The target is an acetolactate synthase small subunit-like ACT domain-containing protein from Desulfovibrionaceae.

Target sequence: MTTPIRENTASESPRAELELATRDALGALRHVAACLARRSHELLGLSCLPGPAGQGLLLVAVADDGRLERLLAELRALPEVCGARLTRAAGASLAEPVAA

Starting minibinder sequence: SRLDFLETFRRIARDTARSHRRRGDRAPALLSQLFLDPERGVLDGYLFRVTAGRVVEYPVTPPLPPPN

Backbone model:
Amino acid sequence: MTTPIRENTASESPRAELELATRDALGALRHVAACLARRSHELLGLSCLPGPAGQGLLLVAVADDGRLERLLAELRALPEVCGARLTRAAGASLAEPVAA
Amino acid sequence: SRLDFLETFRRIARDTARSHRRRGDRAPALLSQLFLDPERGVLDGYLFRVTAGRVVEYPVTPPLPPPN
């Protein structure tokens, strides 16, 4: 019988998605990319759907590394961003550890 | 313009590929640039499949109109 001690971090590399409504999609795209690079976030996906008058929607998928609240706040502060929301992957839940 | 978006996405894709190389094995990232064609009411653009050190571009083709 050899049951090693395991740290129970059962989460796979979870994915989170930031949805950004922008008044200047190209400017937002450039600033978002710079922000992700500066903060060393792992980019998993990026979609840009431009709209009229320079507006557009950005969908940014990143690895959820526990630092996304600051990222969301920084993105909301960008001059090109009208609104931002963060959605985490379903099934990412908090589980209490069981003391042995 | 569409060229400005494309050039920007290409830069982001290259930077992402460099970052993935530094971090080791990572799942591929998918980046897409989409545009609405207001005259036809369809989306088109490009998909970028990004892996460690590599970027591949593919066109995203909207559904074709019905035949005839």

All structures and binding changes here are computed predictions, not measurements.

What does the binder swap p.Leu30Lys do to target engagement? Probably nothing, so the starting design remains the incumbent, the best so far. Position 30 lies in the binder's first strand, and with either residue its backbone hydrogen-bonds to the backbone of target Leu44 and Leu46. Pairing between strands uses main-chain atoms, which may explain why a charged side chain can replace a hydrophobic one.

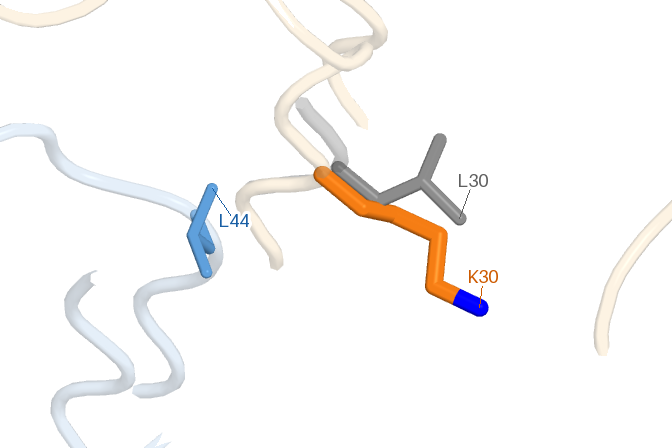
The binder swap p.Leu30Lys is shown near target Leu44, with the old side chain gray, the new one orange and the target blue. These views use one predicted model apiece and draw its polar contacts as dashes; some don't hold up in repeat predictions, and the text doesn't count them.

Does the p.Leu34Met mutant show enhanced predicted affinity over the incumbent? No, it is comparable, and the swap is set aside. Farther along the same binder strand, methionine keeps the backbone hydrogen bond to target Cys48 and adds a contact with target Leu49. That extra hydrophobic contact brings no evident benefit.

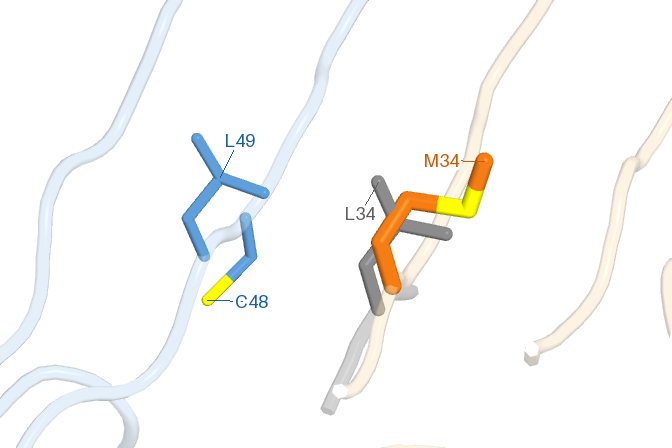
The p.Leu34Met swap is shown with target Cys48 and Leu49.

In which direction does p.Arg23Ser push predicted binding? Nowhere; it stays put, as does the incumbent. Arg23, in the binder's first helix, rests against target Glu42, whereas the short serine makes no lasting contact with the target. The arginine's contact appears dispensable in this design.

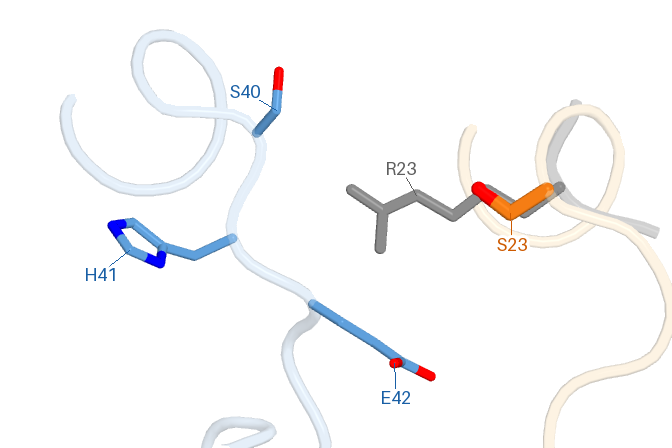
The p.Arg23Ser swap is shown beside target Ser40, His41 and Glu42.

Is the p.Pro28Phe mutant predicted to bind less or more avidly than the incumbent? Far less avidly, so proline stays. Binder Pro28 sits in the loop before the first strand and only grazes target Leu44. With phenylalanine, the binder cannot be placed reliably on the target, so there are no new contacts to interpret. Proline's rigid ring may shape the approach to the strand, or the bulky aromatic ring may not fit.

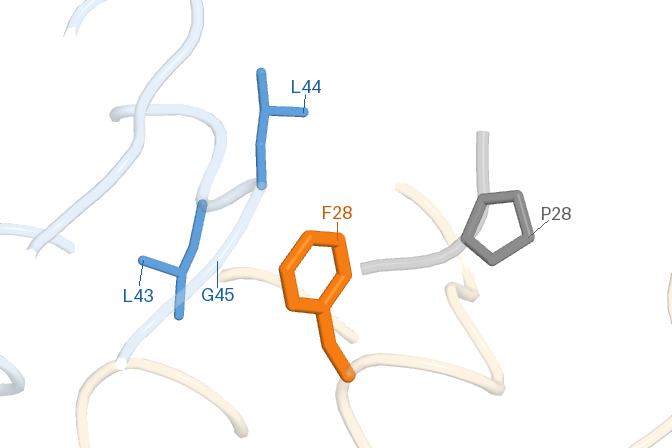
The p.Pro28Phe mutant is laid onto the incumbent's pose beside target Leu43, Leu44 and Gly45.

Is predicted binding better after p.Ala27Arg, or not? Far better, yes, and this mutant becomes the incumbent. In the same binder loop, Ala27 has no stable contact with the target. Arginine hydrogen-bonds to the backbone of target Ser13 and lies against target Leu44, so its long aliphatic stem and polar tip probably both help. Elsewhere, binder Thr16 and Asp25 gain contacts with target Leu43 and Glu42, respectively, while binder Leu31 loses touch with target Leu46.

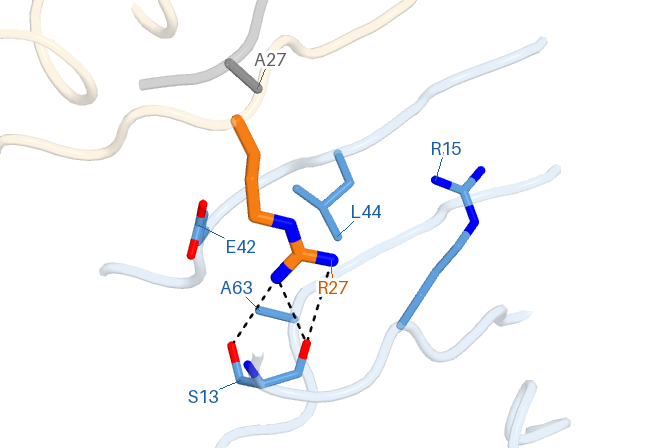
The p.Ala27Arg swap is shown among target Ser13, Arg15, Glu42, Leu44 and Ala63.

What consequence would you predict for target engagement from p.Phe9Tyr? Probably weaker engagement, so phenylalanine stays. From the binder's first helix, either ring contacts target Leu29, Leu46 and Cys48, and tyrosine adds hydrogen bonds to the backbone of the latter two. Binder Thr8 also gains a hydrogen bond to target Arg30, and binder Arg27 a salt bridge to target Glu12, but the recently gained contacts of binder Thr16 and Asp25 disappear. Burying a hydroxyl in this hydrophobic patch may cost more than the new bonds repay.

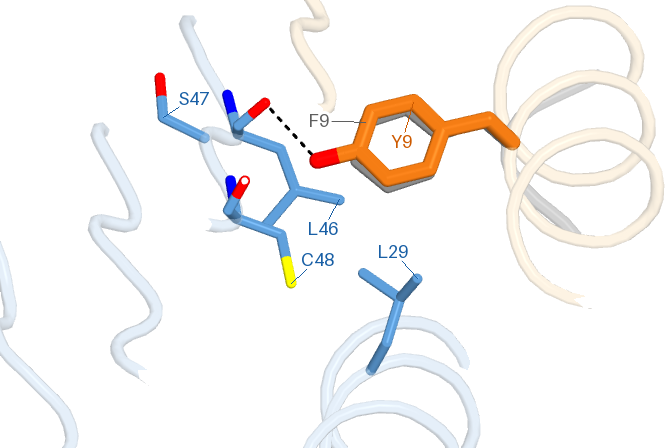
The p.Phe9Tyr swap is shown with target Leu29, Leu46, Ser47 and Cys48.

Does the p.Gln33Leu mutant show enhanced predicted affinity over the incumbent? Yes, enhanced, and the swap is carried forward with p.Ala27Arg. Gln33, in the binder's first strand, touches target Cys48 and hydrogen-bonds to its backbone. Leucine gives up that bond but contacts both Cys48 and Pro50 of the target. A hydrophobic side chain seems to suit these nonpolar neighbours better than an amide does.

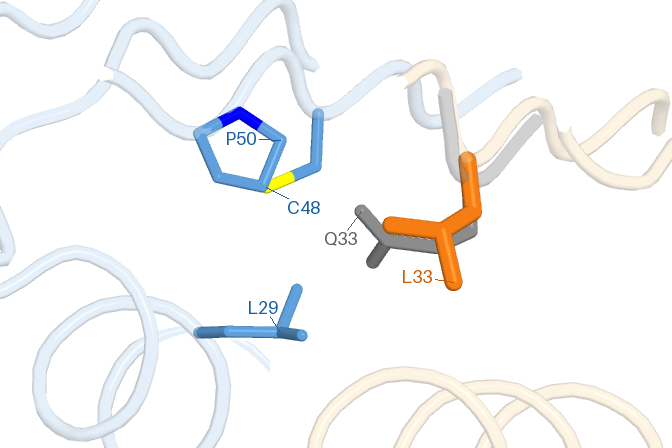
The p.Gln33Leu swap is shown near target Leu29, Cys48 and Pro50.

Which way does p.Asp4Ala move modelled binding? Neither way, and the incumbent stands. Asp4, early in the binder's first helix, leans on target Leu26, which the smaller alanine hardly reaches. Neither the charge nor that contact appears to contribute much.

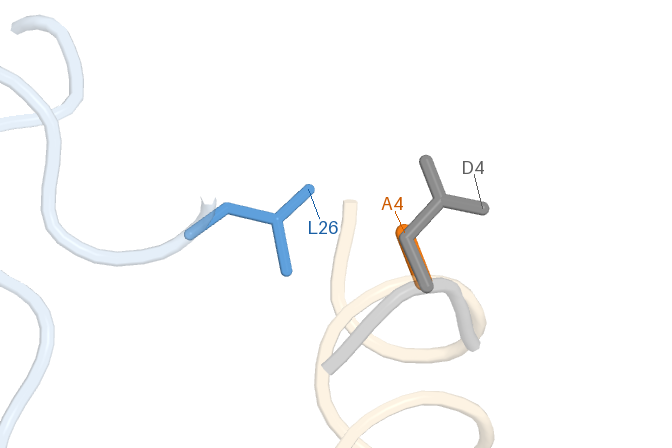
The p.Asp4Ala swap is shown beside target Leu26.

Would you expect the p.Leu33Ile mutant to bind less or more avidly than the incumbent? About equally avidly, by prediction, so leucine stays. Both isomers reach from the binder strand to target Cys48 and Pro50, while neighbouring binder Ser32 trades packing against target Ser47 for a hydrogen bond to it. Hydrophobic character seems to matter more at position 33 than where the side chain branches.

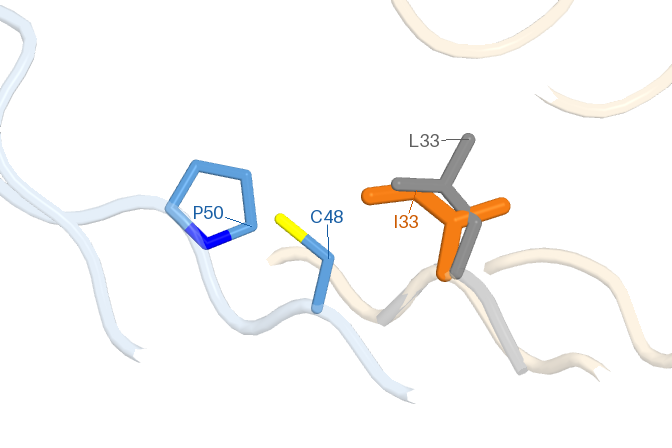
The p.Leu33Ile swap is shown with target Cys48 and Pro50.

Is computed binding better after p.Phe35Gly, or not? It is worse, and the swap is dropped. Phe35, in the binder's first strand, sets its ring against target Pro50, and glycine leaves almost none of that contact. Aromatic rings pair well with proline, so the lost packing may contribute. Glycine's flexibility may also loosen the strand.

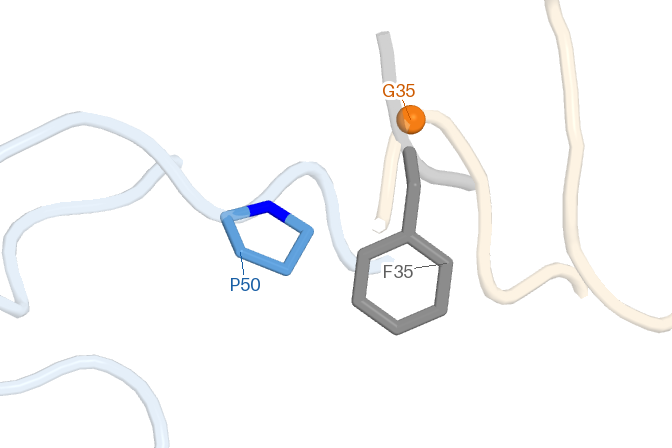
The p.Phe35Gly swap is shown next to target Pro50.

How is p.Ile12Leu likely to affect target engagement? Probably not at all, so the incumbent is unchanged. Ile12, in the binder's first helix, contacts target Leu29, Ala33 and Leu46. Leucine keeps only the latter two, while binder Leu31 gains contacts with target Gly45 and Leu46. The hydrophobic packing appears to redistribute without a net loss.

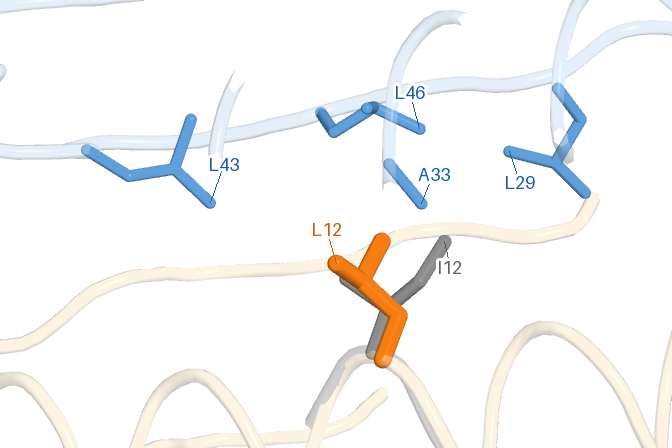
The p.Ile12Leu swap is shown among target Leu29, Ala33, Leu43 and Leu46.

Does the p.Leu34Arg mutant have higher modelled affinity than the incumbent? No, it is comparable, and leucine remains. The binder strand keeps its backbone hydrogen bond to target Cys48. Since both methionine and arginine are tolerated here, this position probably contributes mainly through its backbone.

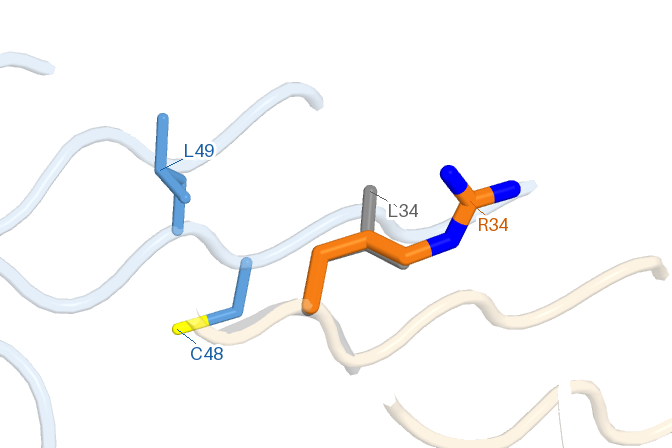
The p.Leu34Arg swap is shown beside target Cys48 and Leu49.

In which direction does p.Leu30Gln push computed binding? It stays level, and the swap is not kept. Glutamine preserves the binder strand's backbone hydrogen bonds with target Leu44 and Leu46, just as lysine does. The pairing holds whether this side chain is hydrophobic, positively charged or neutral and polar.

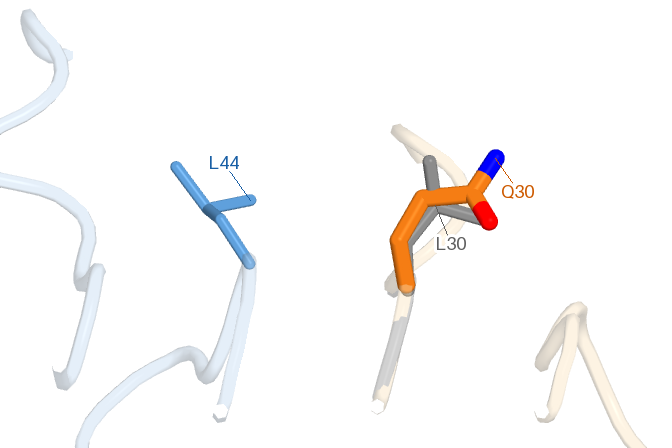
The p.Leu30Gln swap is shown near target Leu44.

Can you tell whether the p.Phe9Ser mutant is predicted to bind less or more avidly than the incumbent? Less avidly, so the incumbent holds. Serine in the binder helix loses the ring's contacts with target Leu29, Leu46 and Cys48. Nearby packing shifts too: binder Phe5 loses target Ala25 and Pro50, and binder Leu33 moves from target Cys48 to Leu46. Together with the tyrosine mutant, this suggests that the site favors a side chain that is both large and nonpolar.

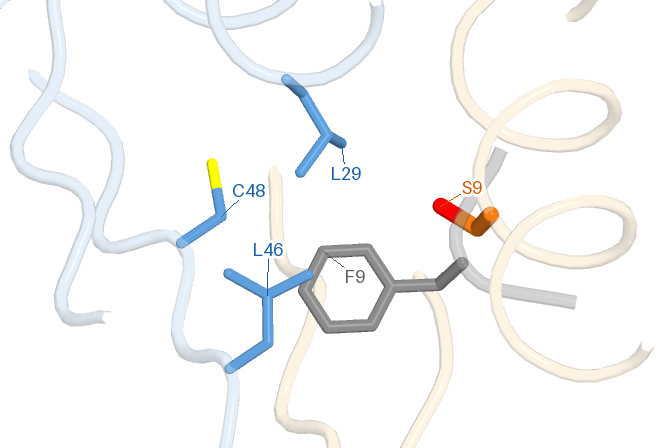
The p.Phe9Ser swap is shown with target Leu29, Leu46 and Cys48.

Is modelled binding better after p.Phe5Arg, or not? Not better; it is about unchanged, and phenylalanine stays. Phe5, in the binder's first helix, touches target Ala25, Leu26, Cys48 and Pro50. Arginine instead hydrogen-bonds to the backbone of target Gly54 and Gln55, and binder Leu33 and Phe35 both lose contact with target Pro50. The new bonds may compensate, though the contacts alone do not explain why so much packing can be spared.

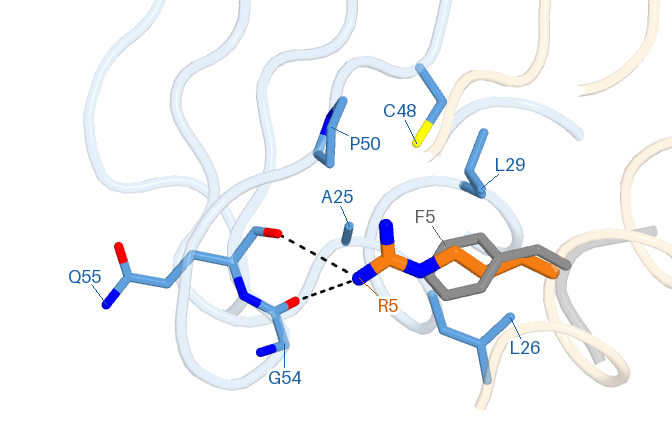
The p.Phe5Arg swap is shown among target Ala25, Leu26, Cys48, Pro50, Gly54 and Gln55.

What do you predict for target engagement after p.Val55Ile? Probably no change, and the incumbent remains. Position 55 lies in the binder's third strand, where neither residue makes a lasting contact with the target. One extra carbon away from the interface presumably has little to act on.

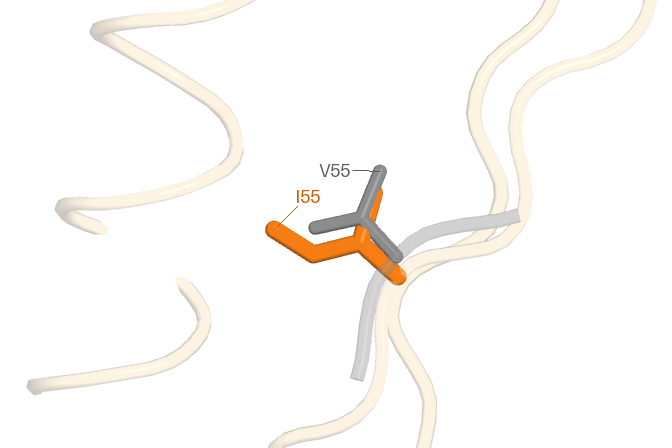
The p.Val55Ile swap is shown with no target residue close enough to draw.

Is predicted affinity enhanced in the p.Asp25Ile mutant relative to the incumbent? Yes, and it becomes the incumbent, retaining binder Arg27 and Leu33. Asp25, in the binder loop, holds a negative charge close to that of target Glu42. Isoleucine still touches the glutamate, and relief of the repulsion is a likely reason for the gain. Binder Arg23 also acquires a hydrogen bond to the backbone of target His41, while binder Arg27 loses a salt bridge with target Glu42.

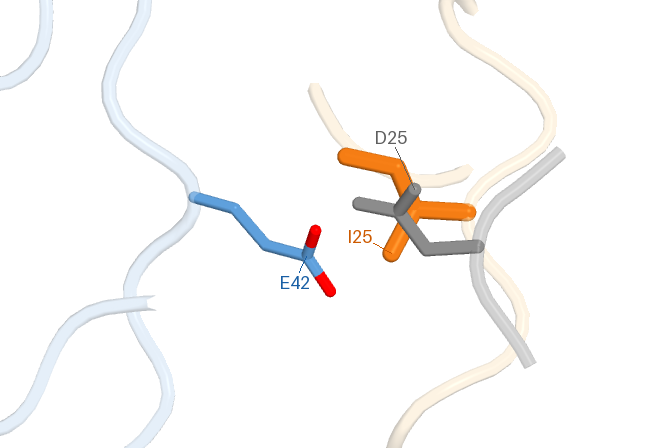
The p.Asp25Ile swap is shown beside target Glu42.

Where does p.Leu34Met push predicted binding when made on this incumbent? Nowhere, and the swap is again set aside. The binder strand retains its backbone hydrogen bond to target Cys48, this time without the methionine contact to target Leu49. The outcome is alike with or without that contact, which supports a mainly backbone role.

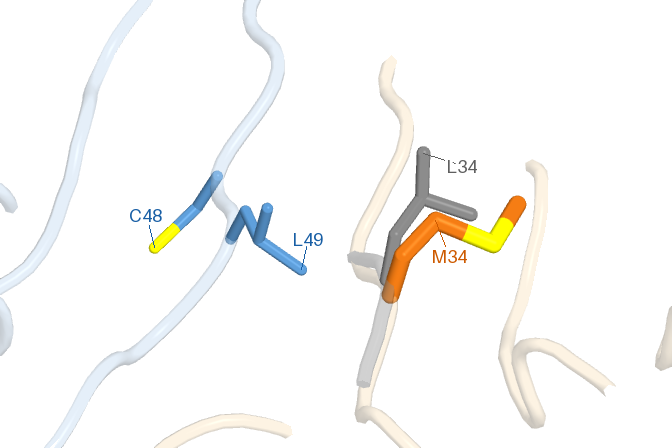
The p.Leu34Met swap is shown near target Cys48 and Leu49.

Should the p.His20Met mutant be expected to bind less or more avidly than the incumbent? About equally avidly in the prediction, so histidine stays. His20, in the binder's first helix, only brushes target Glu42 and Leu43, and methionine brushes just the latter. Binder Arg27 regains its salt bridge with target Glu42, to no apparent advantage.

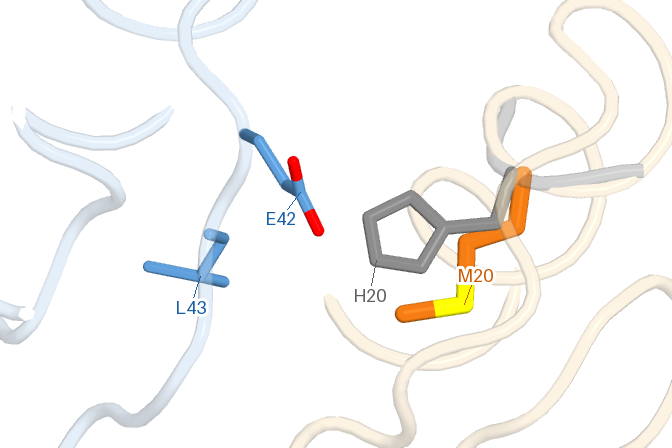
The p.His20Met swap is shown with target Glu42 and Leu43.

The best design overall carries p.Asp25Ile, p.Ala27Arg and p.Gln33Leu. It is predicted to bind far better than the starting design, and its interface is modelled with confidence.

Its sequence is: SRLDFLETFRRIARDTARSHRRRGIRRPALLSLLFLDPERGVLDGYLFRVTAGRVVEYPVTPPLPPPN

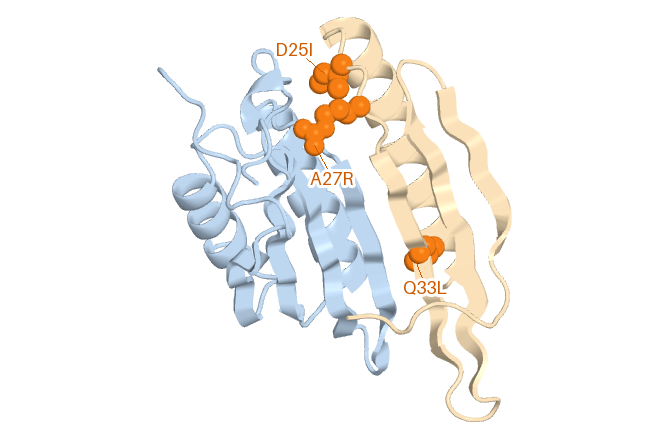
The whole final complex is shown with the target pale blue, the binder pale orange and the side chains that differ from the start as orange spheres.

For this target, the predictions favor a binder whose first strand pairs, through the backbone of positions 30, 32 and 34, with target Leu44, Leu46 and Cys48. The side chains at binder positions 30 and 34 can vary. Position 33 does better with leucine or isoleucine against target Cys48 and Pro50 than with glutamine, and position 35 does better with phenylalanine than with glycine.

On the binder helix, the predictions favor a large nonpolar side chain at position 9, where phenylalanine meets target Leu29, Leu46 and Cys48. Binder position 12 extends that packing with either isoleucine or leucine, and positions 4, 5, 20 and 23 each tolerate the one swap tried. In the binder loop, the favored residues are an uncharged isoleucine at 25 beside target Glu42, proline at 28, and arginine at 27, which in the final design reaches target Glu12, Ser13 and Leu44.

The binder choices that the predictions disfavor are a negative charge at 25, a short alanine at 27, phenylalanine at 28, glycine at 35, and tyrosine or serine at 9. Positions 9 and 33 both suggest that, on this target's hydrophobic patch, a well-fitting nonpolar side chain is worth more than an added hydrogen bond.